# Reading a minibinder interface on 8-oxo-dGTP diphosphatase

The surface this binder covers on 8-oxo-dGTP diphosphatase from Negativicutes is a patchwork of loops, strands and helices, with aromatic side chains lying among charged ones. The binder is a helical miniprotein of 70 residues. Every structure and outcome here is computed, and nothing has been measured.

Target sequence: MEYWDIYDKEKHVTGRRMIRNDWHMKPGDYHLTVLALIRDRAGRILITQRKADKEWAPLKWEIPGGGVRAGERSEEAVLREVAEETGLHFTMEQGRCIHTYRSDSPAEQNNYFVDIYEFWGDFTQADVRIQDDEVEAFRLASPQEIGALGERGDFLHYHRLEGLLARPGSSGEEA

Starting binder: MTVDERLRHLIRLAGDDEEAKAQIRLAYAEAKAEGMTPGRFAREAERRVLAAGRLEALDRLEDPVSSRPG

A model of the two together, with the target as the first chain:
Amino acid sequence: MEYWDIYDKEKHVTGRRMIRNDWHMKPGDYHLTVLALIRDRAGRILITQRKADKEWAPLKWEIPGGGVRAGERSEEAVLREVAEETGLHFTMEQGRCIHTYRSDSPAEQNNYFVDIYEFWGDFTQADVRIQDDEVEAFRLASPQEIGALGERGDFLHYHRLEGLLARPGSSGEEA
Amino acid sequence: MTVDERLRHLIRLAGDDEEAKAQIRLAYAEAKAEGMTPGRFAREAERRVLAAGRLEALDRLEDPVSSRPG
């Protein structure tokens, strides 16, 4: 049984826990999700396409991520999810949290924070280890390619990511 | 999941956004007329909601009740 910590509206751990995906959250209770913008040296971003047989959001593109487990820090969760989903291994010297937002869905009793991390690495598509039965496809895509997907409605939560896709100044690249 | 079951789910997710619900129902009518799969119906509904500028509703439609985040 996987558990998630419950956070309050200021993103502080409350000491209470919920069962993963048990959508009975009270107003003011939040879980935490992490996402990773994983960039190669050219600034292309690793994206994955959901399987055609998914009940929810079939064939939409997305970035890697998942739920933060009970007792786990945000940074630990994003490193674990990236390693598990892509086979790529990063440290926090290669990335940082660049944005956090909050989503409230009272009708579904699903309230959560999202921490979006950015990582830069020296890798190619051949280094990525995603099983064929896990995603429909994956690729390294430019911000412009992702924008085209988002404008067509083919990229999950695009408007939350839109302002983050440009190549911001990162570790030492301006120097 | 059937197209009818998917409709009920999408309407629930749209909450109190009546314009988004209207767009979902238009997509449903097209889905029935063309024999769309539930997945294709959902994508058409989301496309219509996006085109109507209902970004908050689109966000909710992209937050599945029973799916893992990310």

Each step mutates the reference, meaning the best design so far, and only an improvement replaces it. Residues belong to the binder unless identified as the target's.

## Polar contacts on helices 1 and 4

Problem 1. R6, on helix 1, hydrogen-bonds to the backbone of target E55. Is there any binding penalty from R6L?

Solution. Yes, a penalty is predicted. The variant cannot be placed reliably on the target, possibly because leucine's side chain cannot supply that hydrogen bond.

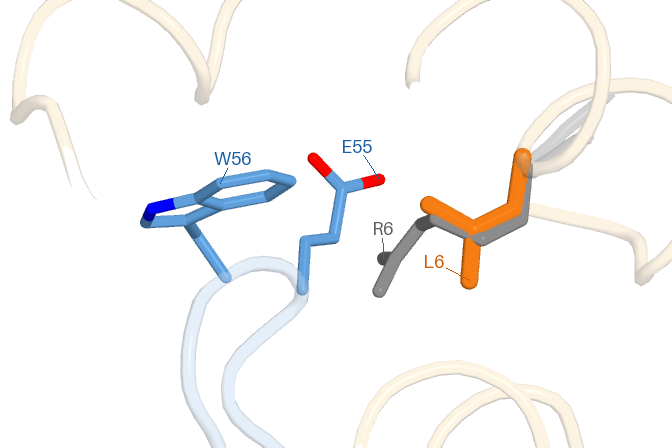
R6L is overlaid on the earlier pose near target E55 and W56, with the old side chain gray, the new one orange and target residues blue. Throughout, dashed lines are the polar contacts of just the one model drawn; a bond that most other predictions lack is treated as absent in the text.

Problem 2. E62, on helix 4, forms a salt bridge with target K60, rests against target L156 and H157, and hydrogen-bonds to the latter. Does binding rise after E62A?

Solution. No, predicted binding falls steeply. No dependable pose emerges, probably because alanine lacks glutamate's charge and reach.

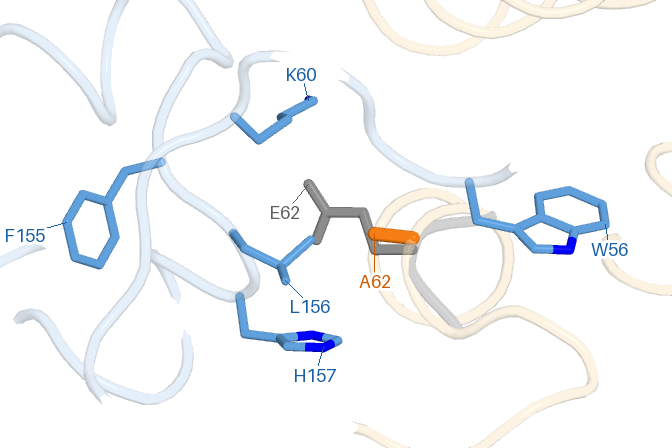
E62A is shown with target K60, L156 and H157.

## The faces of helices 3 and 4

Problem 3. A42, on helix 3, has no consistent partner. D59, on helix 4, hydrogen-bonds to target H157, touches target H159 and pairs with target R160. How does A42F+D59I alter recognition?

Solution. Predicted recognition improves greatly, and this variant becomes the reference. The binder shifts, with F42 against target W56 and A57, and I59 against target H159 and R160. Burial of nonpolar surface may explain the gain, but neither mutation can be credited alone.

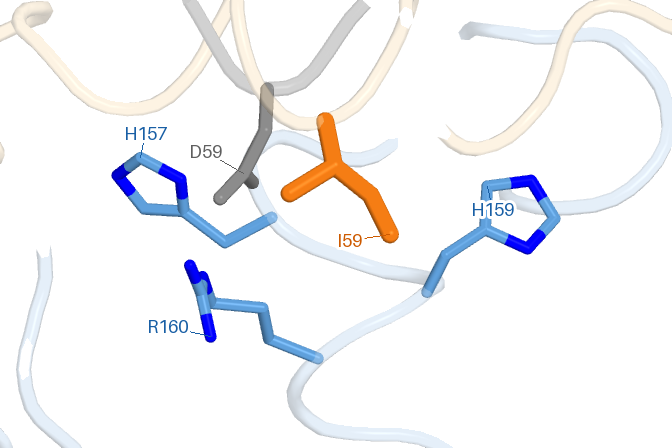
D59I is shown with target H157, H159 and R160.

Problem 4. P64, on helix 4, only grazes target N110 and Y112. Is it true that P64W outperforms the reference?

Solution. Yes, it does in the prediction, and it is carried forward. W64 lies against target W23, W56, E108 and N110, suggesting that its broad ring fills a partly aromatic space that proline leaves open.

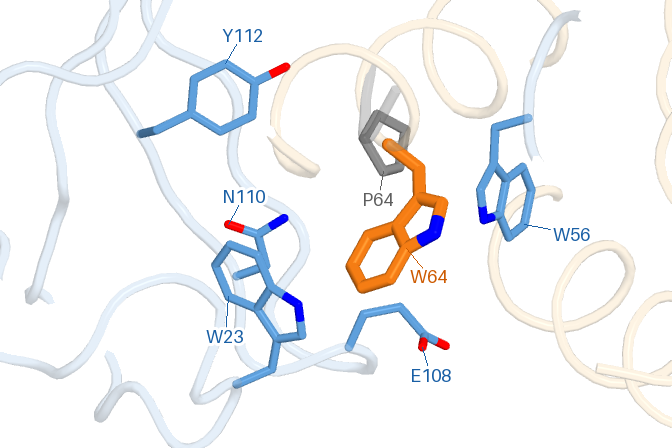
P64W is shown with target W23, W56, E108 and N110.

Problem 5. R43, on helix 3, lies along target A57, P58 and K60, bonds to the backbone of target P58 and G153, and pairs with target D154. Is R43K bad news for binding?

Solution. Yes, predicted binding suffers. K43 merely brushes target P58, L59 and D154. Charge alone seems insufficient without arginine's flat, hydrogen-bonding guanidinium group.

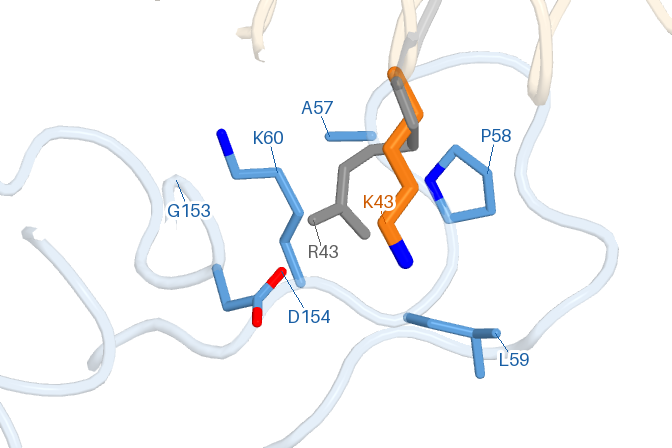
R43K is shown with target P58, G153 and D154.

## The tail and helix 4

Problem 6. R68, in the tail loop, makes slight contact with target N21. Does R68Y carry a binding penalty?

Solution. Yes, a large one is predicted, and the pose becomes uncertain. The faint original contact does not explain this.

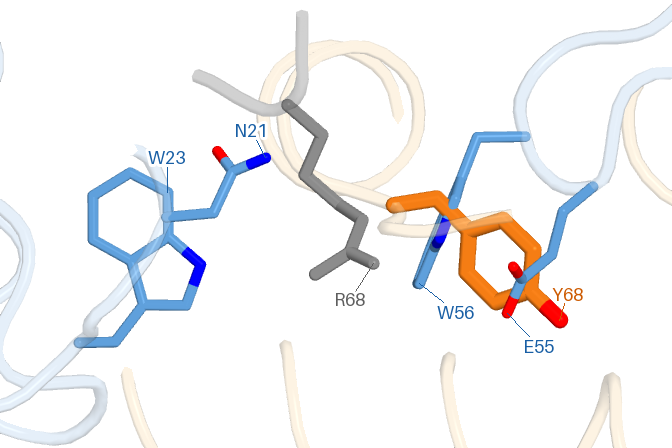
R68Y is overlaid on the earlier pose near target N21, W23 and W56.

Problem 7. E62 still pairs with target K60 and bonds to the backbone of target H157. Does binding rise after E62T?

Solution. No, it falls sharply in the model. T62 only skims target K60, L156 and H157. Like the alanine result, this suggests a need for a long, acidic side chain.

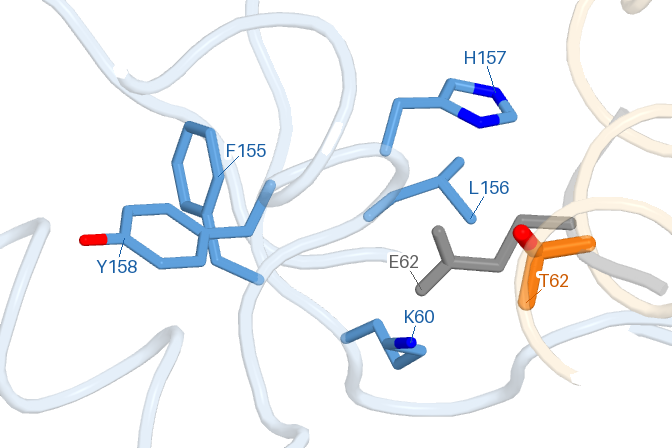
E62T is shown with target K60, L156 and H157.

## The flanks near target E108 and H159

Problem 8. L13, on helix 1, rests against target E108. How does L13Y alter recognition?

Solution. Predicted recognition worsens. Y13 finds no lasting partner, the binder shifts, and R6 loses target E55 and W56. The bulkier ring may fit the original arrangement poorly.

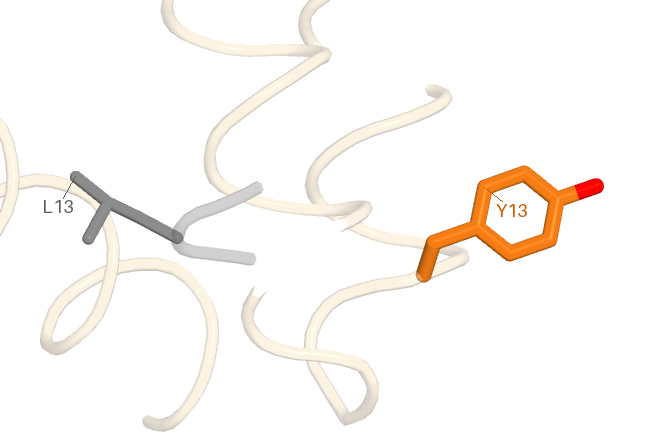
L13Y is shown with the old binder overlaid on the new pose.

Problem 9. L55, on helix 4, leans on target H159. Is it true that L55S outperforms the reference?

Solution. No, it is predicted to underperform. Serine hardly reaches target H159 and is probably too short to cover the ring.

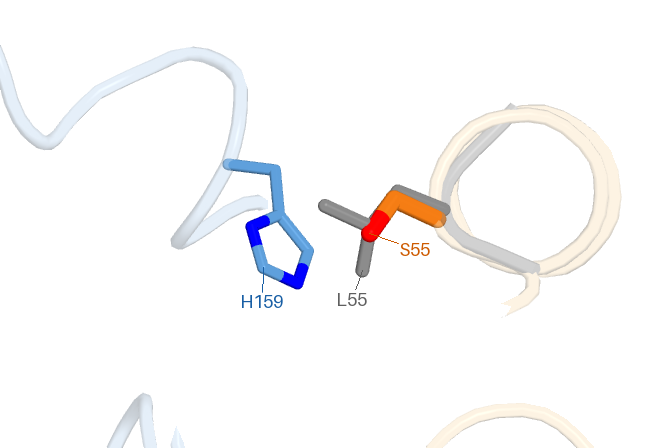
L55S is shown with target H159.

Problem 10. On helix 1, L10 touches target W56 and R12 forms a salt bridge with target E108. Is L10K+R12S bad news for binding?

Solution. Yes, modelled binding suffers. K10 scarcely meets target W56, and S12 only grazes target A107 and E108. Lost packing, the lost charge pair or both could be responsible.

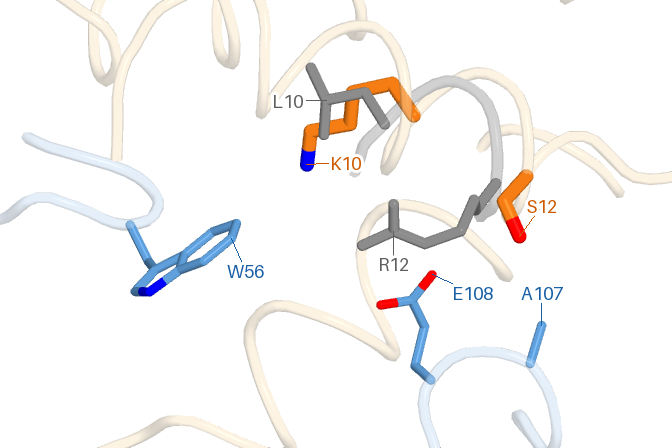
L10K+R12S is shown with target W56, A107 and E108.

Problem 11. L13 sits against target E108 in the reference. Is there any binding penalty from L13R?

Solution. Yes, the predicted penalty is severe, and no trustworthy pose results. A nearby target glutamate is apparently not enough to make arginine suit this position.

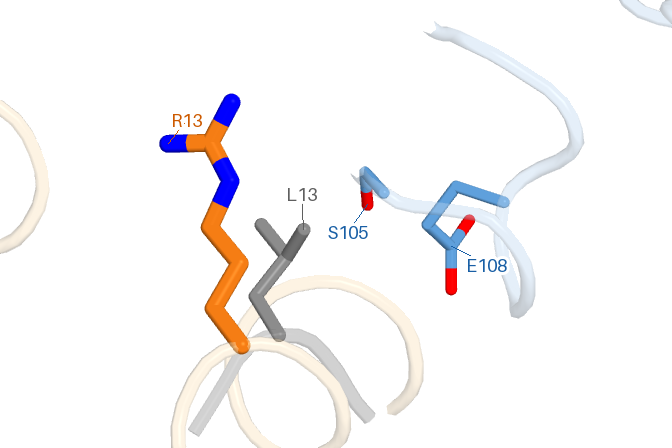
L13R is overlaid on the earlier pose near target S105 and E108.

## Around the target's strands

Problem 12. M1, at the binder's start, touches target W56. D63, on helix 4, hydrogen-bonds to target S103, pairs with target R160 and bonds through its backbone to target Y112. Does binding rise after M1L+D63S?

Solution. No, predicted binding falls. The L1 backbone bonds to target E55, while S63 keeps only the backbone bond. Losing the carboxylate is a plausible cause, although M1L may contribute.

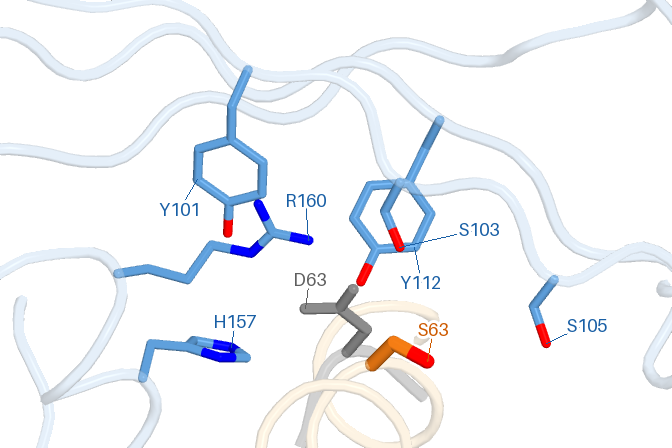
D63S is shown with target S103, Y112 and R160.

Problem 13. The D63 side chain links target S103 and R160. How does D63Y alter recognition?

Solution. Recognition worsens greatly in the prediction. Y63 keeps the backbone bond and lies against target S105 and E108, while helix 1 loses some packing. The ring's contacts seem a poor exchange for aspartate's polar ones.

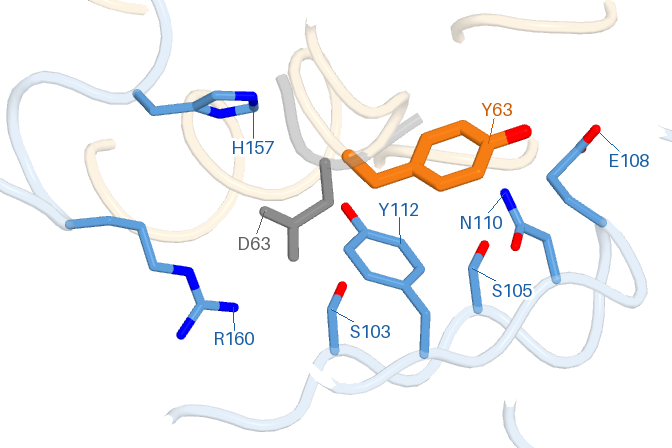
D63Y is shown with target S103, S105, E108 and R160.

Problem 14. L13 offers target E108 a nonpolar surface. Is it true that L13N outperforms the reference?

Solution. No, it underperforms in the model. N13 holds no stable contact, and the binder shifts much as it does with tyrosine. Together, the substitutions here suggest a preference for a medium-sized aliphatic side chain.

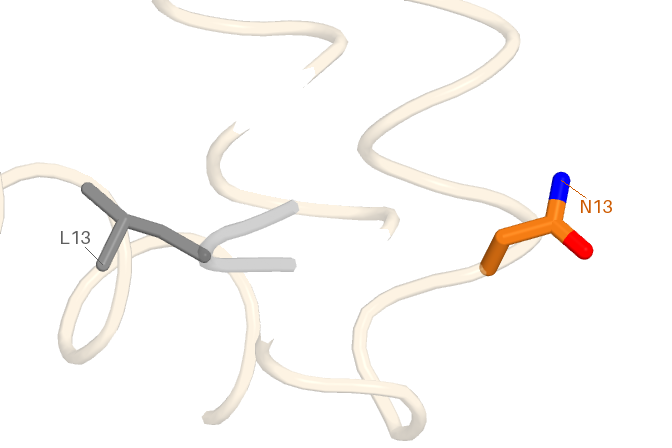
L13N is shown with the old binder overlaid on the new pose.

## Around target H159 and W56

Problem 15. L50, on helix 3, lightly touches target G150 through G153 and target H159. Is L50Y bad news for binding?

Solution. Yes, predicted binding suffers badly. Y50 hydrogen-bonds to target E151 and presses against it and target H159, so the contacts do not explain the loss.

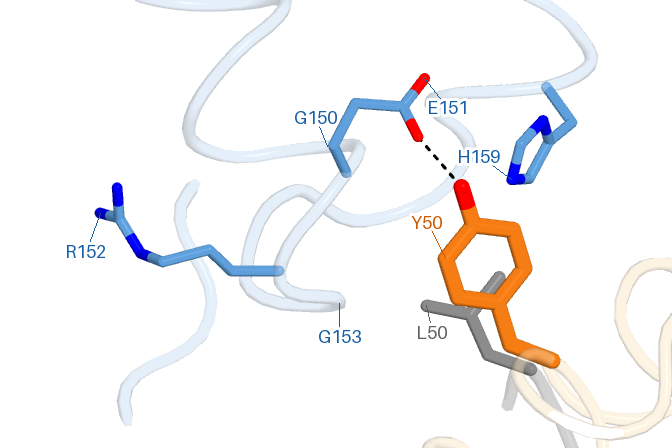
L50Y is shown with target E151, G153 and H159.

Problem 16. In the current reference, R6 meets target E55 through a salt bridge and a bond to its backbone, and lies against target W56. Is there any binding penalty from R6L?

Solution. None; the prediction is a bonus, and this variant becomes the reference. L6 stays against target W56. W64 gains a hydrogen bond to target E108 and G70 a backbone bond to target E55, although L13 leaves target E108. The same mutation hurts in step 1, so context matters: perhaps the mutations adopted since then hold the binder where nonpolar packing suffices.

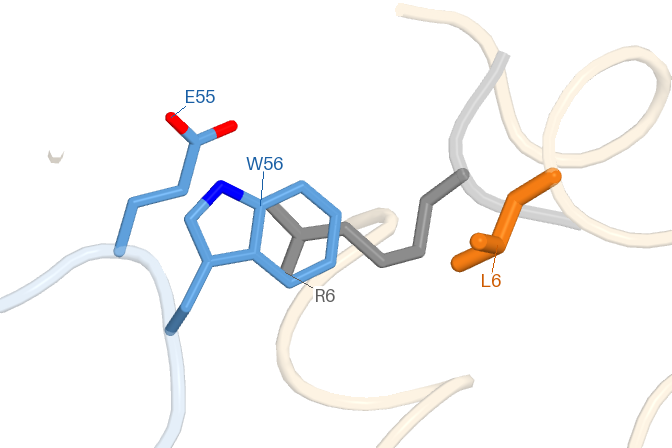
R6L is shown with target E55 and W56.

Problem 17. L55 still leans on target H159. Does binding rise after L55K?

Solution. No, predicted binding stays about flat, and the reference keeps leucine. K55 also rests on target H159, so its long carbon chain probably supplies the surface that serine lacks.

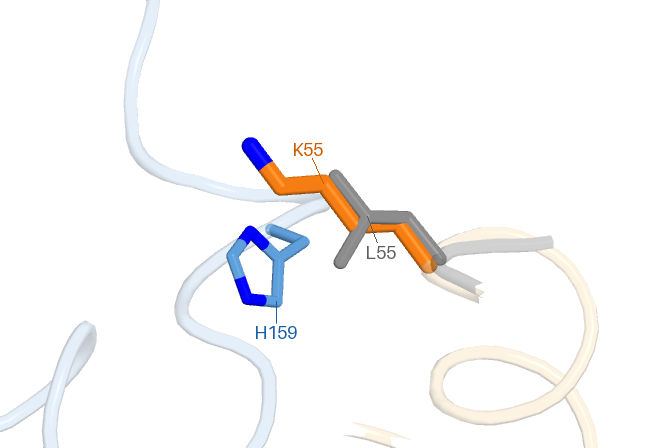
L55K is shown with target H159.

Problem 18. R43 pairs with target D154 and bonds to the backbone of target G153. S66, on helix 4, hydrogen-bonds to target H157. How does R43K+S66W alter recognition?

Solution. Predicted recognition worsens. K43 has no regular partner, while W66 reaches target T33, L35, Y112, L156 and H157. Step 5 makes R43K a likely cause, and the effect of S66W alone remains unknown.

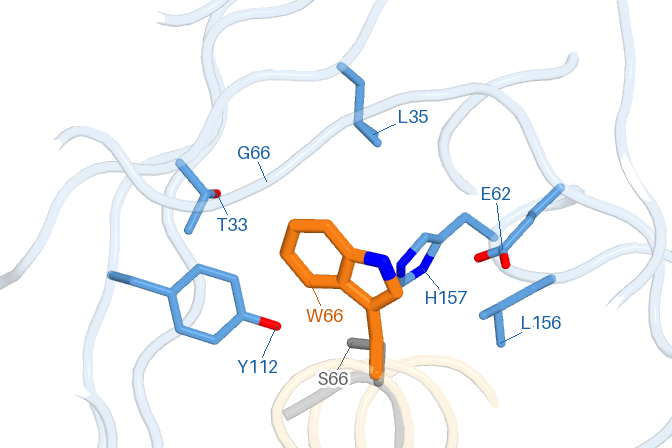
S66W is shown with target T33, L35, Y112, L156 and H157.

## The whole interface

The best design carries R6L+A42F+D59I+P64W. It is predicted to bind far better than the start, with a confidently modelled interface.

Final binder: MTVDELLRHLIRLAGDDEEAKAQIRLAYAEAKAEGMTPGRFFREAERRVLAAGRLEALIRLEDWVSSRPG

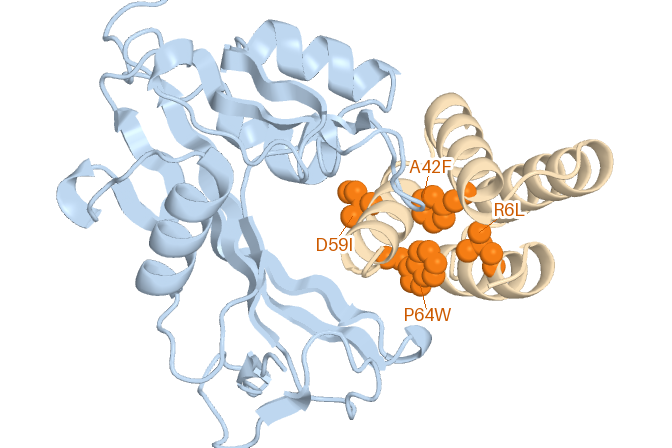
The final complex shows the target in pale blue and the binder in pale orange, with side chains that differ from the start as orange spheres.

The predictions favor nonpolar packing around target W56, here from L6, F42 and W64, although leucine at position 6 helps only in the later background. Near target H159, they favor a long side chain at position 55, either leucine or lysine. I59 packs there too, but its benefit is seen only together with F42.

They also favor keeping specific charge pairs: R43 with target D154, E62 with target K60, D63 with target R160 and, less certainly, R12 with target E108. Changes to avoid are shortening E62, swapping R43 for lysine, removing the acid at position 63, replacing L13 with a polar or bulky residue, and placing tyrosine at position 50 or 68.